Researcher: This site on a LytR/AlgR family response regulator transcription factor from Actinomycetes mixes greasy leucines and a phenylalanine with several arginines and a glutamate. How does a nanobody cover the nonpolar surface while accommodating those charges?

The target sequence is: MNAAVDYPQTAPASLRVLAVDDEPPALDELAFLLRADPRVAKVTTATDATEALRVLRDTDVDAVFLDIRMPGLDGMELARLLARFAKPPAIVFVTAYDDRAAEAFDLGVTDYVRKPVQADRVAESLRRG

The starting nanobody is: DVQLVESGGGLVNPGGSLRLSCAASGRTSGSILMGWFRQAPGKEREFVVAIDILGDTLDAVSLEGRFTISRDNAKNTVYLQINSLRPEDTAVYYCASAMSLLGEEPLTEEEVDYWGQGTLVTVSS

Folding the sequences together gives this model.
């Protein structure tokens, strides 16, 4: 939509986002913050990497907010897989600590967000992606 | 890195069955897709069958359903059941893995990230 006159600077909701975290309270909080952002049209959630991969196979996703520490296939491993896609989604890591930030930088992820997650930090990540 | 260890090869009579195993160790991301190729004497290595971490499978059309793959994600191990064995199935069978999900087409050698050393299956004539 190209609205050019005295229209607020809010773009129409267009982003399809996947949130991945193996801890339901953290996942619910992140999904709530994402759904509140005016740029986001749809939020899908997954509690592990296998569920996340199924979503990515079956639907279009513009950005993935991804917890690093998960059992089995962890978030860093999932991000490496996603980077091999022809059109990879934007990747935002969400973590309690900074210990994997250099590795995330080497993958070229869009952002690296500290927990606890706040609405203005989520908005910044979405602007980057 | 990922290491792939095959087992289960050997000599079998025509019409018999054999079960191959491949255990993957190392990073799980390197074994998202696991499968089998084979190389008969004097021939190029060819795709046989693959299974991804989601359980979707794809086999080569020429195998007529005689090859069944299954996967135990907890052990990061795949199994290849080969039934109704024929002399032309004689080959070295290689476990292969890749950092991708199954597509609609057979896996090519260029798409494989890790290879096992191979296990020989001989079908007597």
């Amino acid at each position: 939509m190209n609205a050019a006159v005295d229209y607020p600077q809010t773009a129409p909701a267009s982003l399809r986002v996947l949130a991945v975290d193996d801890e339901p309270p953290a996942l619910d909080e992140l999904a709530f913050l994402l759904r509140a952002d005016p740029r986001v049209a749809k939020v899908t959630t997954a509690t592990d990497a296998t569920e996340a991969l199924r979503v990515l196979r079956d639907t279009d996703v513009d950005a993935v907010f991804l917890d690093i520490r998960m059992p089995g296939l962890d978030g860093m491993e999932l991000a490496r897989l996603l980077a091999r896609f022809a059109k990879p989604p934007a990747i935002v890591f969400v973590t309690a600590y900074d210990d994997r930030a250099a590795e995330a930088f080497d993958l070229g992820v869009t952002d690296y967000v500290r927990k606890p997650v706040q609405a203005d930090r989520v908005a910044e990540s979405l602007r980057r992606g | 890195d990922v290491q792939l260890v095959e087992s289960g090869g050997g000599l079998v009579n025509p019409g018999g069955s054999l079960r191959l195993s491949c255990a993957a160790s190392g990073r799980t991301s390197g074994s998202i897709l696991m499968g089998w190729f084979r190389q008969a004497p004097g021939k190029e290595r060819e795709f046989v069958v693959a299974i991804d971490i989601l359980g979707d499978t794809l086999d080569a059309v020429s195998l007529e359903g005689r090859f069944t793959i299954s996967r135990d994600n907890a052990k990061n191990t795949v199994y290849l059941q080969i039934n109704s064995l024929r002399p032309e199935d004689t080959a070295v069978y290689y476990c292969a893995s890749a950092m991708s999900l199954l597509g609609e087409e057979p896996l090519t050698e260029e798409e494989v990230d890790y290879w096992g050393q191979g296990t020989l299956v001989t079908v007597s004539s």

Modeller: The structures and binding effects are computed estimates, and only experiments could confirm them. Numbering runs sequentially along each chain, without an antibody scheme. The binder's CDR1 lies by the target's L73 and E77, its CDR2 by the target's helical stretch from T50 to R57, and its CDR3 reaches the target's L53 and R84.

Researcher: What does S29G/M99F do? In the binder, S29 rests against the target's E77, and M99 against its R84.

Modeller: It is expected to enhance affinity and becomes the working design. G29 hydrogen-bonds to E77 through its backbone, while F99 lies against the target's R80, L81 and R84, with a backbone hydrogen bond to R84. The binder's R27 gains a salt bridge to E77, though its D113 loses one to R84. The ring's wider coverage may help, but the swaps share the credit.

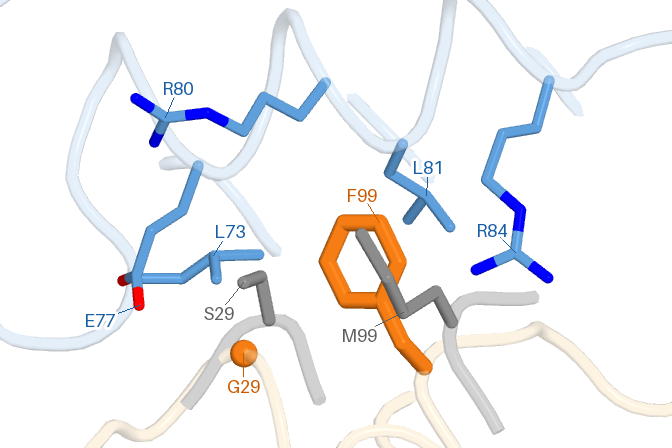
S29G/M99F beside the target's L73, E77, R80, L81 and R84, with old side chains gray, new ones orange and target residues blue. The close-ups each come from a single predicted structure, whose polar contacts are dashed; some don't hold up in repeat predictions, and the text doesn't count them.

Researcher: And R27Y/D56I? The binder's R27 and D56 form salt bridges with the target's E77 and R57, respectively.

Modeller: Predicted affinity decreases. Y27 finds no lasting contact, and I56 only grazes R57. Neutral side chains cannot replace either charge pair, which probably explains the loss.

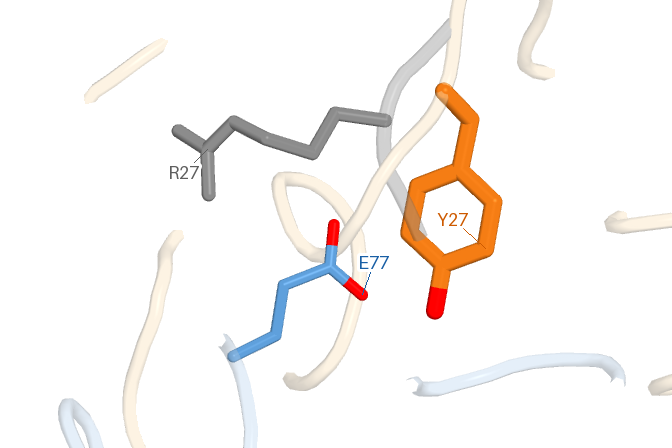
R27Y with the target's E77.

Researcher: What about R27N/S100F? R27 pairs with the target's E77, while S100 in CDR3 just brushes the target's L81.

Modeller: This is a far poorer predicted binder, with no reliable placement on the target. The missing charge or the added bulk could be responsible.

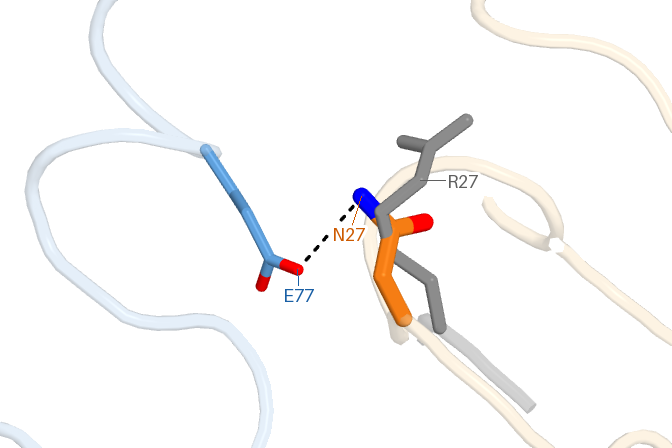
R27N with the target's E77.

Researcher: How does D56L/F99I fare? D56 pairs with the target's R57, and F99 spans its R80, L81 and R84.

Modeller: The predicted effect is negative. L56 leans on R57, and the binder's D52 takes over the salt bridge. I99 keeps only the backbone hydrogen bond to R84, suggesting that a branched side chain cannot cover what the ring does.

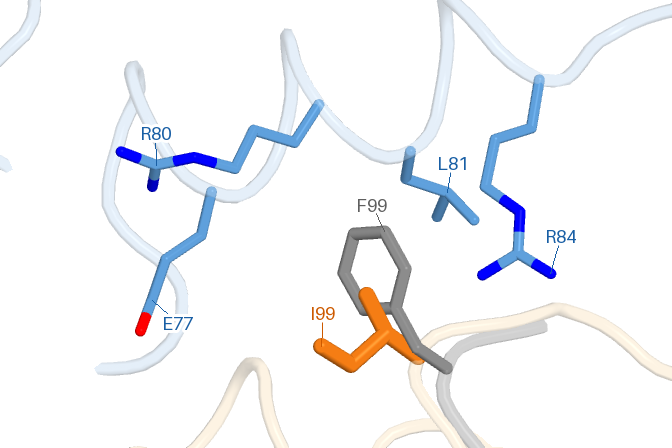
F99I among the target's E77, R80, L81 and R84.

Researcher: Take I53L/L54W in CDR2. The binder's I53 skims the target's T50 and L53, and its L54 nestles against the target's T50, L53, R54 and R57.

Modeller: It is predicted to be very harmful, and no trustworthy pose emerges. Tryptophan may be too big for the space leucine fills, though the neighbouring swap could also matter.

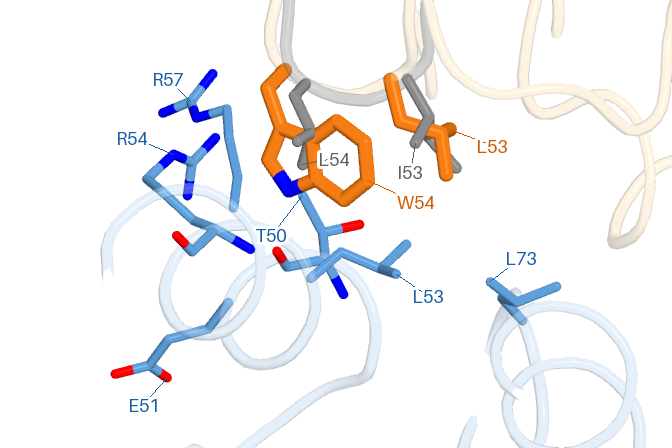
I53L/L54W overlaid on the working design's pose, near the target's T50, L53, R54 and R57.

Researcher: What happens with G29D alone? The backbone of G29 hydrogen-bonds to the target's E77.

Modeller: That is expected to reduce affinity. D29 presses a negative charge against E77, the binder's R27 loses its salt bridge, and F99 loses touch with the target's R80 and L81. Repulsion between the acids probably unsettles the wider interface.

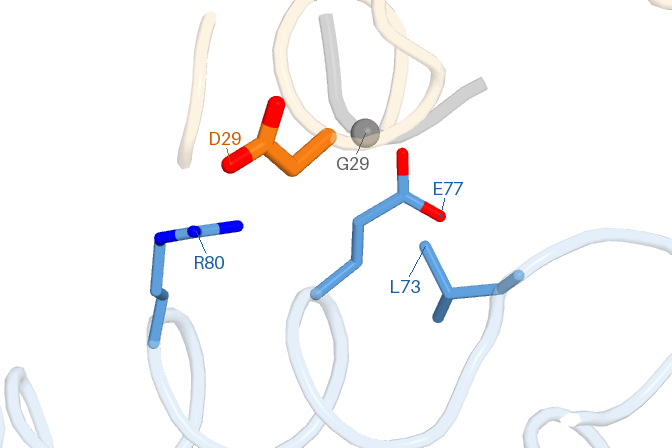
G29D near the target's L73, E77 and R80.

Researcher: And T28N/I32V in CDR1? T28 sits against the target's G72 and L73, and I32 against its L73 and L81.

Modeller: The pair is predicted to be harmless, with no clear gain, so it is not kept. N28 trades the L73 contact for a hydrogen bond to G72's backbone, and V32 still reaches both leucines. Similar coverage may explain the similar result.

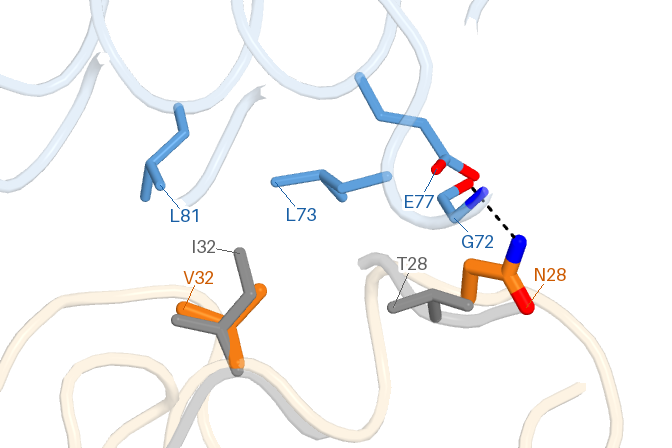
T28N/I32V with the target's G72, L73, E77 and L81.

Researcher: What about S100M? The serine makes only slight contact with the target's L81.

Modeller: Predicted affinity increases, and this variant becomes the working design. M100 also hardly touches L81, so the contacts do not explain the gain.

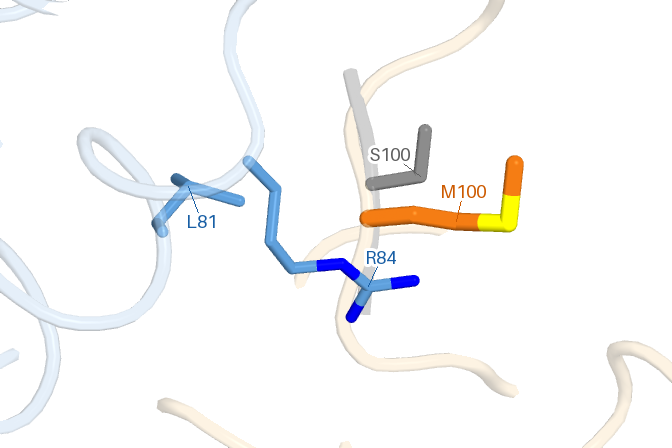
S100M near the target's L81 and R84.

Researcher: How about T28N/D56H? T28 contacts the target's G72 and L73, and D56 its R57.

Modeller: This is a poorer predicted binder, and it sits differently on the target. N28 hydrogen-bonds to the backbone of the target's K87, and H56 has no steady partner. Since T28N is tolerated alongside I32V, the lost salt bridge is the likelier cause.

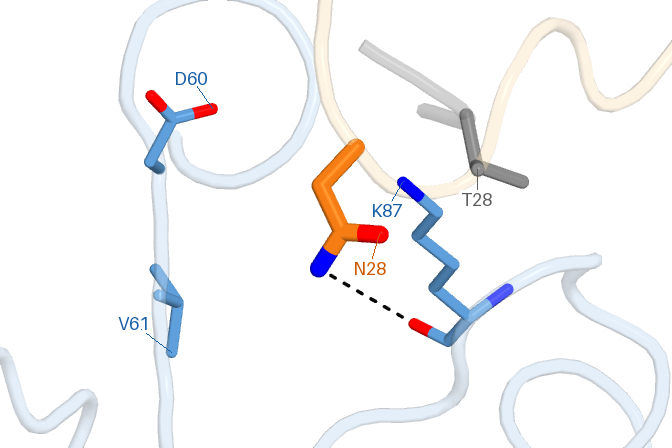
T28N near the target's D60, V61 and K87, with the earlier binder overlaid on the variant's pose.

Researcher: What does F99I/L101F do? F99 covers the target's R80, L81 and R84, and L101 now rests on its F85.

Modeller: The predicted effect is strongly negative, with no dependable pose. Losing the ring at 99 may cost packing, and a ring at 101 may crowd the interface.

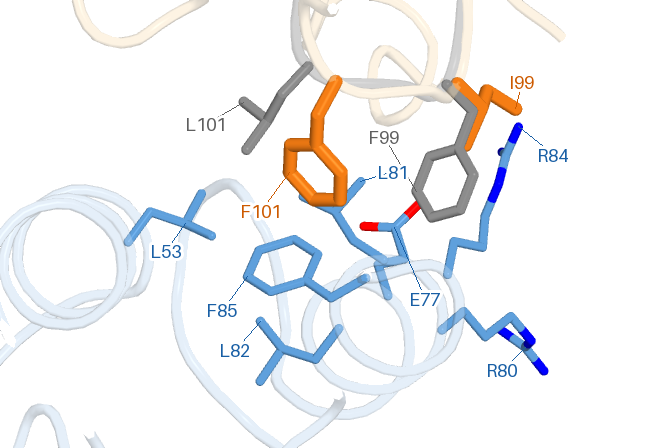
F99I/L101F overlaid on the working design's pose, near the target's L53, R80, L81, R84 and F85.

Researcher: And G29S/F99P? G29 now lightly touches the target's L73 and E77, while F99 has its packing and its backbone bond to the target's R84.

Modeller: Predicted affinity decreases sharply, and the binder cannot be placed with confidence. Serine is the starting residue, so proline is the stronger suspect: it lacks both the aromatic ring and a backbone NH, and it constrains the loop.

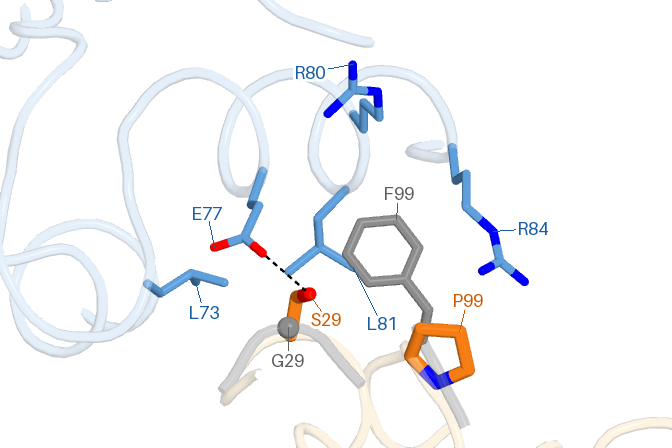
G29S/F99P with the target's L73, E77, R80, L81 and R84.

Researcher: Consider D56N/L101Q. D56 pairs with the target's R57, and L101 touches its F85.

Modeller: This is predicted to be harmful, and the pose shifts. N56 holds no stable contact, while Q101 lies against the target's L73. Removing a charge and making a greasy contact polar could both contribute.

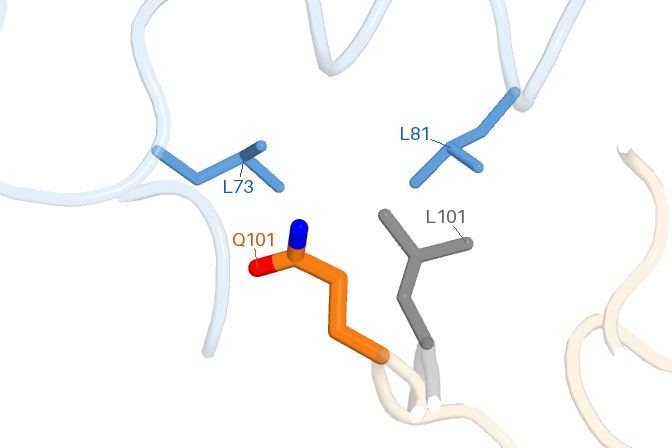
L101Q near the target's L73 and L81, with the earlier binder overlaid on the variant's pose.

Researcher: What about I32V/L101M? I32 meets the target's L73 and L81, and L101 its F85.

Modeller: It is expected to enhance affinity, and both swaps enter the working design. V32 only brushes the two leucines, but M101 reaches the target's L53, L81 and F85. Flexible methionine plausibly fits this nonpolar patch better, though it is not isolated here.

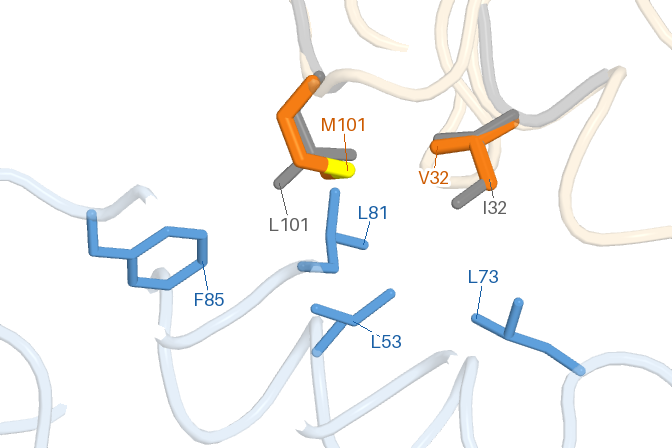
I32V/L101M with the target's L53, L73, L81 and F85.

Researcher: And V32A/F99I? V32 grazes the target's L73 and L81. F99 now lies against its E77, R80 and L81, still bonding to R84.

Modeller: This is a much poorer predicted binder. A32 contacts L81, and I99 retains only the backbone bond. The binder's T28 loses the target's L73, its M101 loses L81, and its R27 sits near the like-charged R80. Regained bonds from the binder's G29 to E77 and D113 to R84 apparently cannot offset the thinner packing.

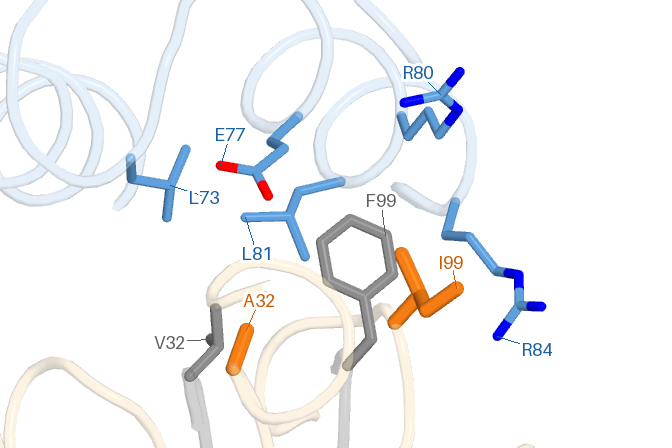
V32A/F99I with the target's L73, E77, R80, L81 and R84.

Researcher: What does I53D do? The binder's I53 makes only glancing contact with the target's T50 and L53.

Modeller: Predicted affinity decreases steeply, and no credible pose remains. Aspartate may be costly beside nonpolar surface, or isoleucine may support the shape of CDR2.

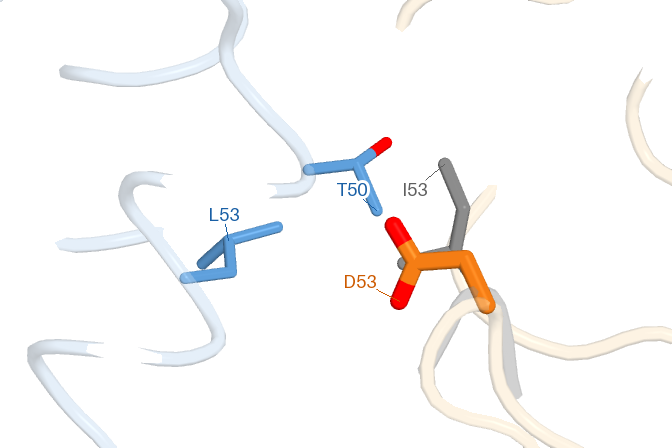
I53D overlaid on the working design's pose, near the target's T50 and L53.

Researcher: Which design is best overall?

Modeller: The one carrying S29G/I32V/M99F/S100M/L101M. It is a far better predicted binder than the start, with moderate confidence in its interface.

Its sequence is: DVQLVESGGGLVNPGGSLRLSCAASGRTGGSVLMGWFRQAPGKEREFVVAIDILGDTLDAVSLEGRFTISRDNAKNTVYLQINSLRPEDTAVYYCASAFMMLGEEPLTEEEVDYWGQGTLVTVSS

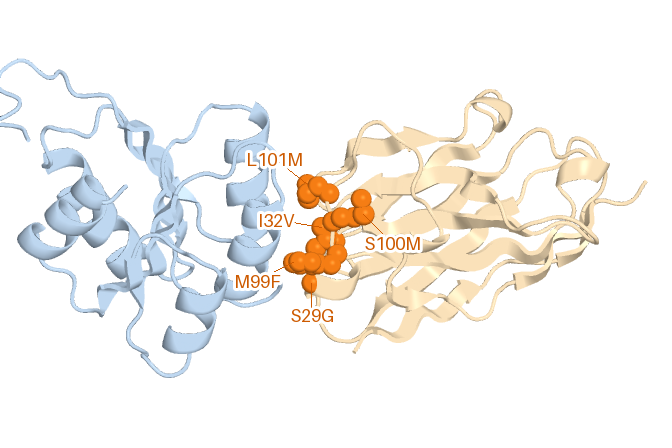
The final complex, with the target pale blue, the binder pale orange and side chains that differ from the start as orange spheres.

Researcher: So what does this target want from a binder?

Modeller: The predictions favor nonpolar packing flanked by complementary charges. The binder's F99 lays an aromatic ring against the target's E77, R80 and L81, flexible M101 covers its L53, L81 and F85, and L54 fits among its T50, L53, R54 and R57. Positive R27 pairs with the target's E77 and negative D56 with its R57, while T28 rests on its G72 and L73. The binder's I53 and M100 are favored despite little direct contact.

The clearest things to avoid are acids at binder positions 29 and 53. Removing either salt bridge, replacing F99 with isoleucine or proline, and putting large rings at 54, 100 or 101 also look unfavorable, though that evidence comes from paired swaps.